The starting design is a 63-residue minibinder that lays a four-stranded sheet and a helix against a largely helical site on a Streptomyces DUF6624 domain-containing protein.

Target: MSAVDADNVAWLQKVIEHLGWPGHTCVGMEAARAAWLIAQHADEHREFQERALVLLRAAVEAGEAESWQLAYLTDRCLIRWQESQLYGTQYRGAPLPIAEVEGLDERRAAVGLEPHAEYDARMRAL

Starting binder: ETYRGEMRNPKGNTARYELVKKGSTWRLYEDFYDASGKFVDSFTMNVKDSSFMSLFYNARQLQ

The two are predicted to dock like this:
Amino acid sequence: MSAVDADNVAWLQKVIEHLGWPGHTCVGMEAARAAWLIAQHADEHREFQERALVLLRAAVEAGEAESWQLAYLTDRCLIRWQESQLYGTQYRGAPLPIAEVEGLDERRAAVGLEPHAEYDARMRAL
Amino acid sequence: ETYRGEMRNPKGNTARYELVKKGSTWRLYEDFYDASGKFVDSFTMNVKDSSFMSLFYNARQLQ
Repeated sequence: MSAVDADNVAWLQKVIEHLGWPGHTCVGMEAARAAWLIAQHADEHREFQERALVLLRAAVEAGEAESWQLAYLTDRCLIRWQESQLYGTQYRGAPLPIAEVEGLDERRAAVGLEPHAEYDARMRAL
Repeated sequence: ETYRGEMRNPKGNTARYELVKKGSTWRLYEDFYDASGKFVDSFTMNVKDSSFMSLFYNARQLQ
């Protein structure tokens, strides 16, 4: 983790403290995606990342964030908790363990993600 | 070179900011106000690239 990443987390924490989660209405879709990305990569800030998961879920329910963003952050937190992921978004050369594999593509489709085999092909080609 | 802007939530809380270029880096200066317009906090950080921060603030290049 770099000092830039820690500064971005501190900045987002200040925004959340005073304005709440920066959703589509407050900051626009592009900036809201950037806030999600800060939280998604805040692995060294476990308590903040878990708080962001709760806030992002509420934002998605309110139409202020996208459900695929919530899926990614959910998987990230599950991996940090040493649990199997639900959407197959997290990789370390290959997908990290996935729970309930037979329902995977149904869960992915529900949040607007392509079938996992297609995603996997792109990730392995990286 | 300076970018300025603000964020406002539906309740009227705001953040007003400046991104000021310092050689190859940028410095963010940000003030927070409650819904009545009262100053409540400030924040400052070094930023490597103003393009990232401009996504948050709808910033404009100010002369």

The binder's E30, F43, M45, M53, F56 and Y57 surround the target's W11, while its first strands lie over the target's L19. All structures and binding effects here are computed, not measured. Each variant alters the baseline, the best binder so far.

## Positions 43 and 52

In F43->Y + F52->L, the original rings touch the target's A10, W11 and K14, and its I38, respectively. Per the model, binding moves upward, and this becomes the baseline. Y43 retains W11 and K14, L52 reaches the target's L37 alongside I38, and binder A59 and R60 gain contacts. The helix may seat better, though neither substitution is tested alone.

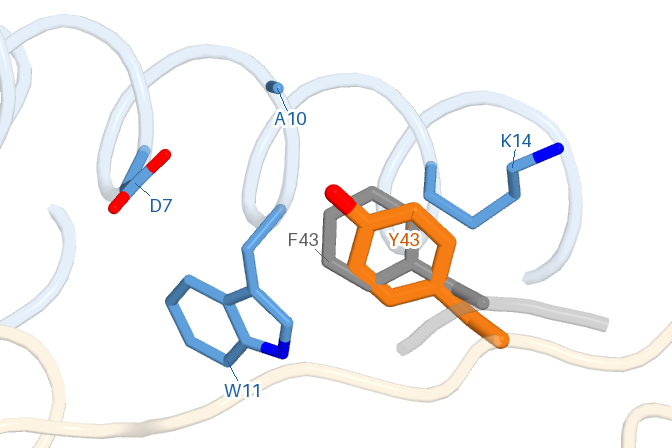
F43->Y (old side chain gray, new orange) beside target D7, A10, W11 and K14 (blue). Throughout, dashed lines are the polar contacts of just the one model drawn; some don't hold up in repeat predictions, and the text doesn't count them.

## Position 9

N9->M replaces an amide that hydrogen-bonds to the backbone of target L19. Our model suggests that this greatly hinders recognition. Methionine touches L19 and target C26, but that packing apparently cannot repay the lost bond.

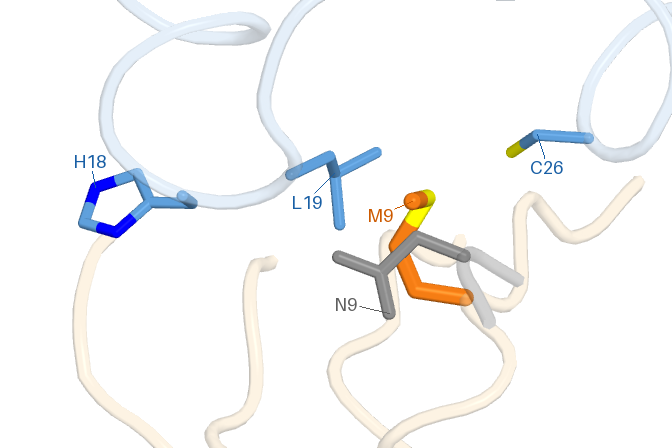
N9->M with target H18, L19 and C26.

## Position 56

F56->L alters a ring nestled among target W11, V27, A31, A34 and A35. Swapped into the baseline, it impairs predicted binding. Leucine keeps only W11 and the pose shifts, probably because it underfills this hydrophobic hollow.

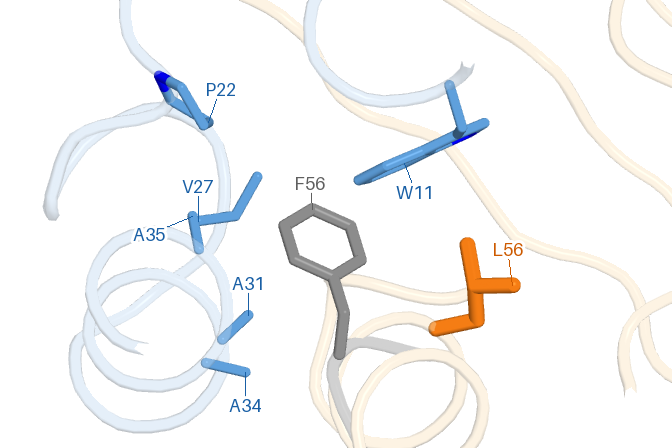
F56->L with target W11, P22, V27, A31, A34 and A35.

## Positions 41 and 63

D41->Y + Q63->M replaces an aspartate that salt-bridges target K14 and hydrogen-bonds H18, and a glutamine grazing target V27 and G28. The variant is expected to be much less able to bind. Y41 merely rests against K14 and M63 stays marginal, making the lost polar bonds the likelier cause.

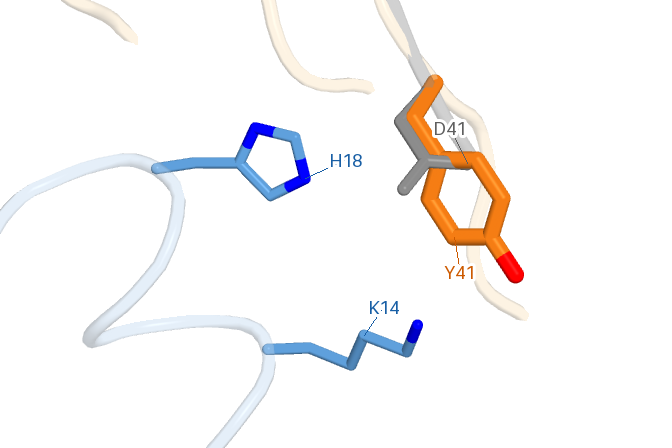
D41->Y with target K14 and H18.

## Positions 53 and 55

In M53->S + L55->F, the methionine lies against target N8 and W11, the leucine against A34. According to the prediction, the variant binds worse than the baseline. S53 loses steady contact, while F55 spreads over target W11, V27, A31 and their neighbors. The pose shifts and binder L52 leaves L37 and I38, so the added packing may displace the helix.

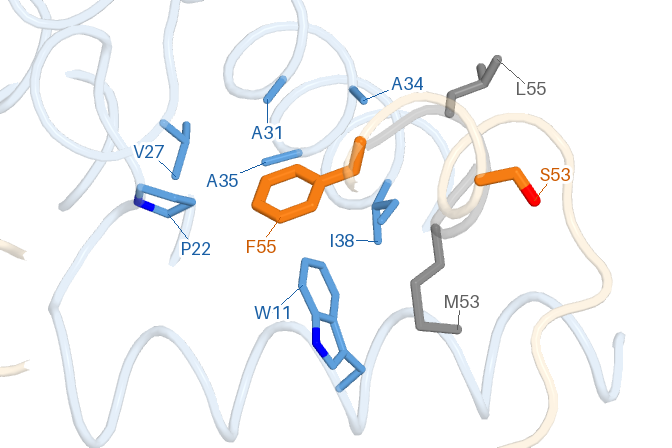
M53->S + L55->F with target W11, P22, V27, A31, A34, A35 and I38.

## Positions 57 and 63

Y57->W + Q63->I changes a tyrosine that touches and hydrogen-bonds target W11, plus the glutamine near V27. Modelled binding moves neither up nor down appreciably, so the baseline stays. W57 still leans on W11 without the bond, and I63 has no steady partner. Aromatic packing may suffice at 57.

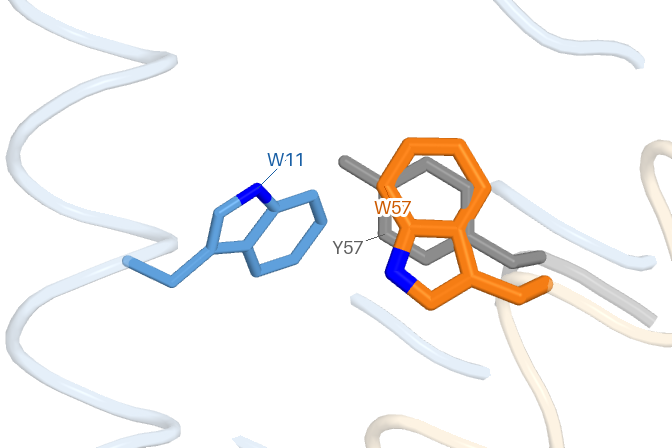
Y57->W with target W11.

## Position 45

M45->A trims a side chain touching target D7 and W11. Our model suggests that this hinders recognition. Alanine makes no steady contact, and binder F56 and A59 lose some of theirs, hinting that the helix sits less well in this background.

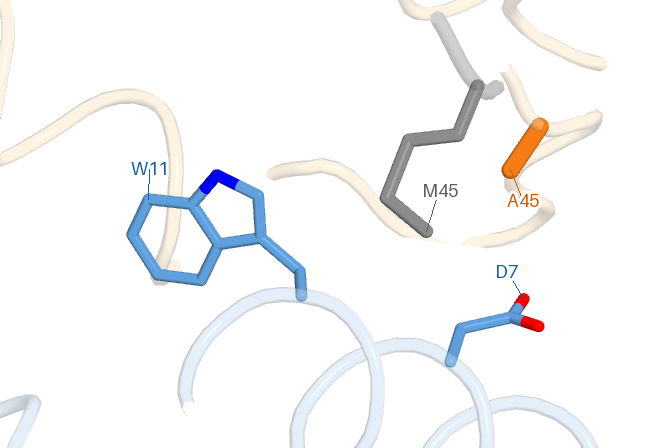
M45->A with target D7 and W11.

## Positions 43 and 57

Y43->V + Y57->F alters both tyrosines flanking target W11, the first also touching K14. In the baseline, the pair severely impairs predicted binding. V43 only brushes K14, F57 loses steady contact, and the pose shifts. Uncovering W11 from two sides is a plausible cause.

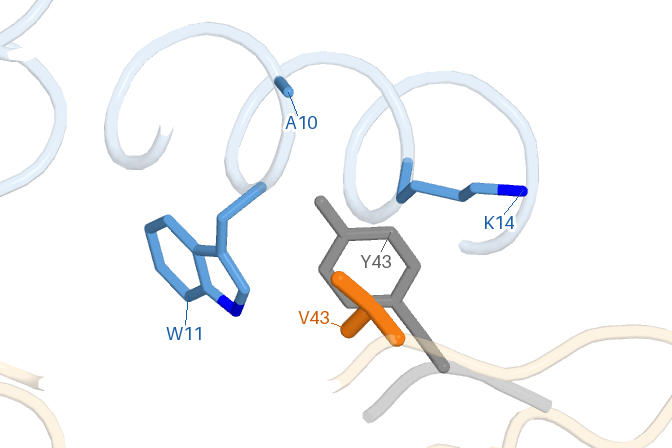
Y43->V with target A10, W11 and K14.

## Positions 43 and 53

Y43->M + M53->I replaces residues touching target W11 and K14, and N8 and W11, respectively. The binder is expected to be less able to bind. M43 keeps both partners, I53 keeps only W11, and binder A59 disengages. A flexible chain may cover W11 less well than a ring, but either substitution could be responsible.

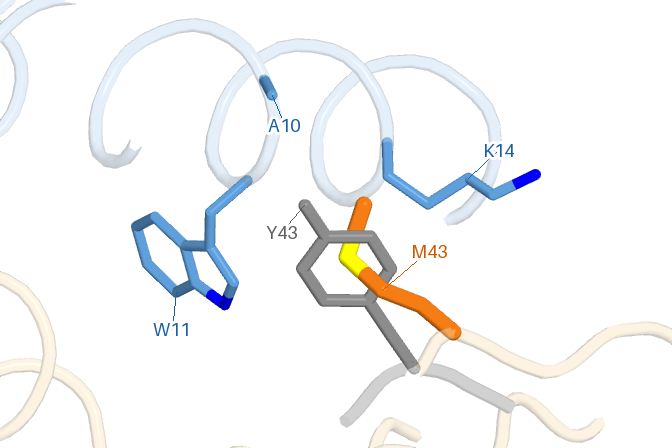
Y43->M with target A10, W11 and K14.

## Positions 41 and 56

D41->L + F56->Y changes the partner of target K14 and H18 and the ring between target W11 and A31. According to the prediction, the variant binds far worse. No reliable pose emerges, so contacts cannot explain it. Losing the charge and burying a hydroxyl could both hurt.

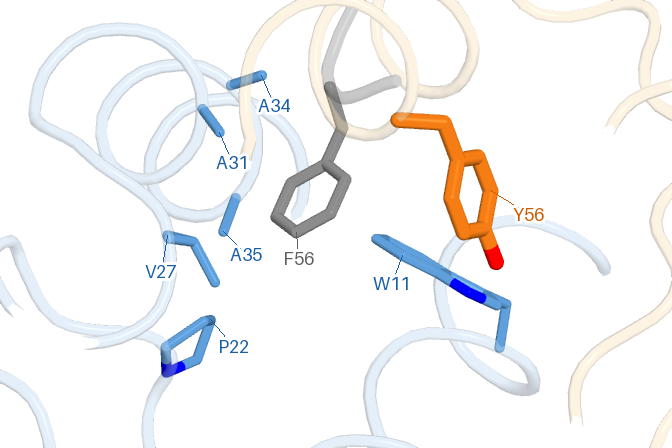
F56->Y, laid onto the baseline's pose, with target W11, P22, V27, A31, A34 and A35.

## Position 59

A59->S adds a hydroxyl to a methyl resting on target E30 and A31. Per the model, binding moves downward. Serine keeps E30 and hydrogen-bonds the A31 backbone, which perhaps fails to repay stripping water from the hydroxyl.

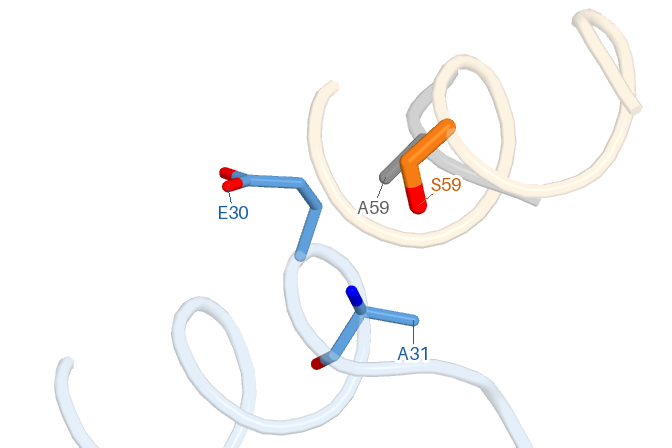
A59->S with target E30 and A31.

## Positions 15 and 53

A15->Y + M53->R enlarges an alanine grazing target L19 and replaces the methionine on target N8 and W11. Our model suggests that recognition suffers badly. The placement is too uncertain to read contacts, leaving crowding near L19 or a buried charge as guesses.

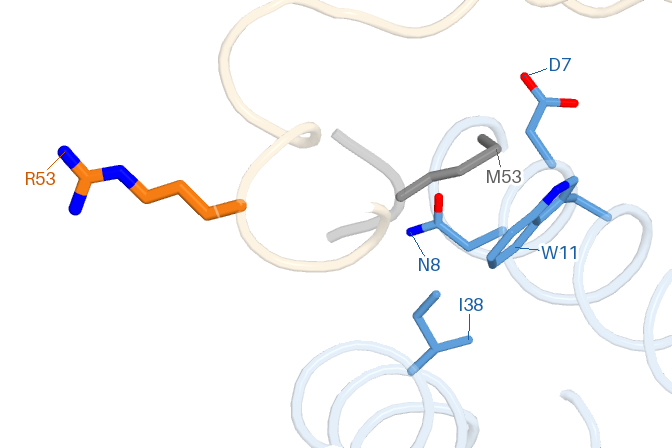
M53->R, laid onto the baseline's pose, with target D7, N8, W11 and I38.

## Positions 32 and 48

In F32->H + K48->N, the phenylalanine covers target K14, V15 and H18, and the lysine touches target V4. Swapped in, the pair sharply impairs predicted binding. H32 keeps only H18, binder D41 loses its bond to H18, and N48 disengages. The V4 contact also vanishes in neutral variants, so I suspect the smaller, more polar ring.

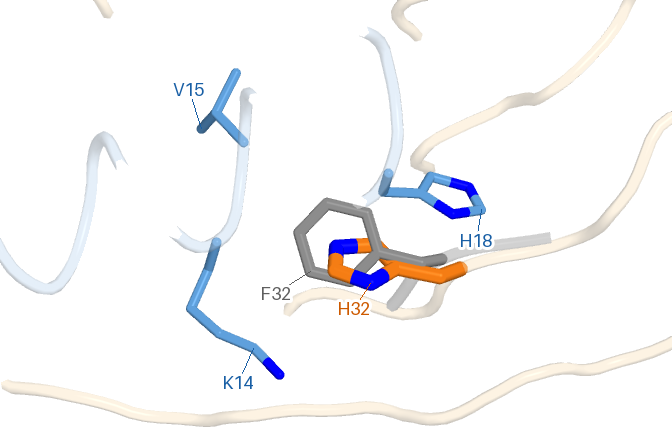
F32->H with target K14, V15 and H18.

## Positions 8 and 28

R8->Q + L28->M changes residues that only skim target C26 and W11, respectively. The binder is expected to be about as able to bind, and the baseline stands. Both replacements remain marginal, which probably explains the tolerance.

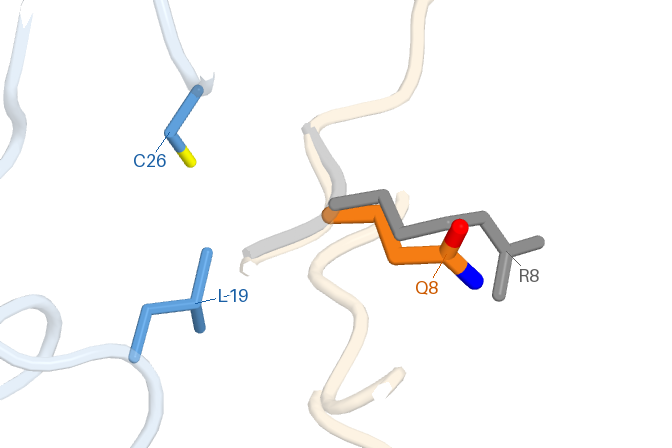
R8->Q with target L19 and C26.

## Positions 56 and 63

F56->W + Q63->R enlarges the ring among target W11, V27, A31, A34 and A35, and the glutamine near G28. According to the prediction, the variant binds far worse. W56 reaches target P22 but loses V27 and A34, binder R60 leaves A31, and R63 finds no steady partner. The indole may be too bulky, though the new charge could contribute.

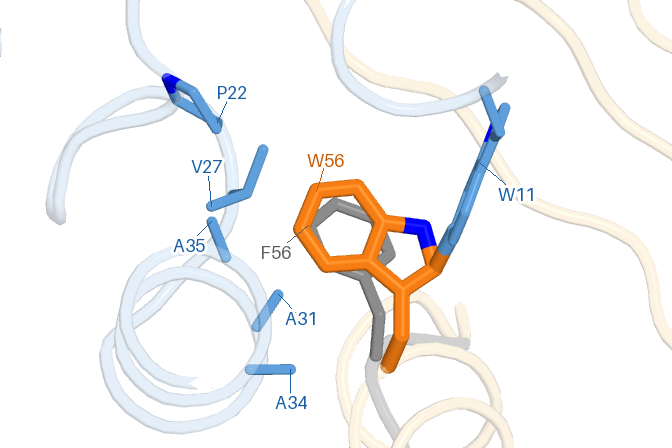
F56->W with target W11, P22, V27, A31, A34 and A35.

## Positions 13 and 60

N13->A + R60->L replaces an asparagine grazing target H18 and L19, and an arginine that touches target V27 and A31 and hydrogen-bonds the V27 backbone. Per the model, binding moves upward, giving a new baseline. A13 stays peripheral, while L60 keeps both partners without the bond. Leucine plausibly suits this nonpolar patch, although the substitutions are not separated.

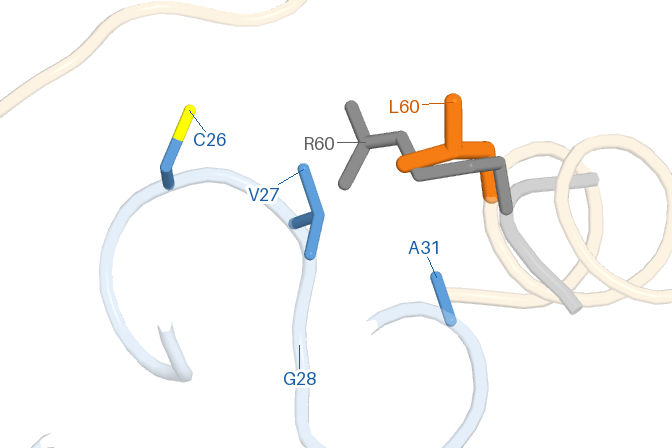
R60->L with target C26, V27, G28 and A31.

## Position 45 again

M45->A shortens the methionine on target D7 and W11, now alongside binder A13 and L60. Our model suggests that this enhances recognition, and it is kept. Alanine again has no steady contact, but the binder's M53 backbone gains a hydrogen bond to target N8, and A59 stays engaged. Perhaps the helix now tolerates the trimming; the contacts do not fully explain the reversal.

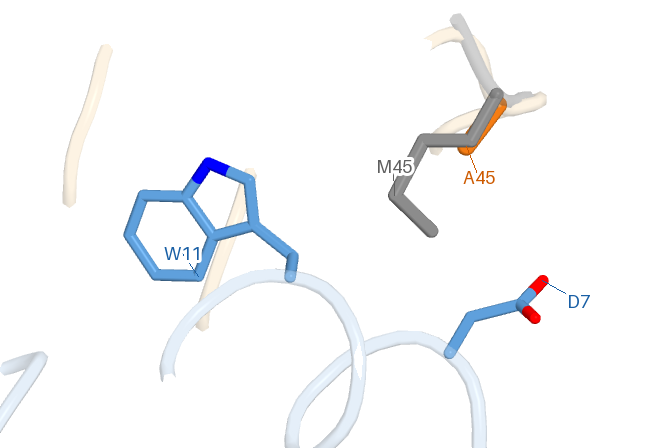
M45->A with target D7 and W11.

## What the target wants

The best design carries N13->A + F43->Y + M45->A + F52->L + R60->L. It has a confidently modelled interface and is predicted to bind far better than the start.

Final binder: ETYRGEMRNPKGATARYELVKKGSTWRLYEDFYDASGKFVDSYTANVKDSSLMSLFYNALQLQ

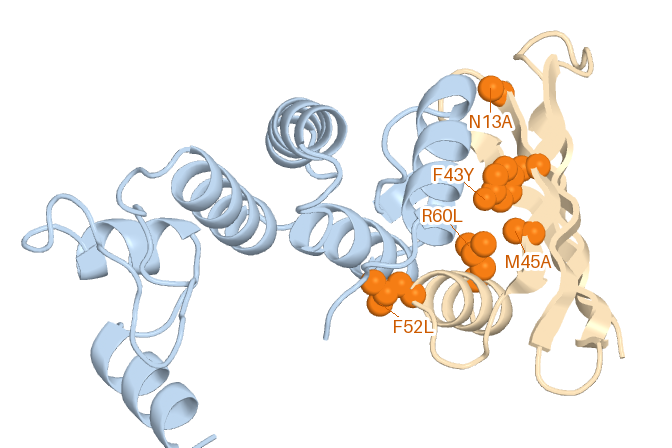
The final complex, target pale blue and binder pale orange, with side chains changed from the start as orange spheres.

The predictions favor enclosing target W11 with tyrosine at binder position 43, methionine at 53, phenylalanine at 56, and tyrosine or tryptophan at 57, while the binder's untested E30 hydrogen-bonds to it. Along the binder's helix they favor modest nonpolar side chains: leucine at 52, 55 and 60, and alanine at 59. On its sheet they favor N9 for the target's L19 backbone, and F32 and D41 for the target's K14 and H18. Several of these preferences rest on paired substitutions.

They disfavor trading N9 or D41 for hydrophobic residues, resizing F56, or adding polarity at 32, 53 or 59. Positions 8 and 28 look permissive, while alanine at 45 is favored only once A13 and L60 are present.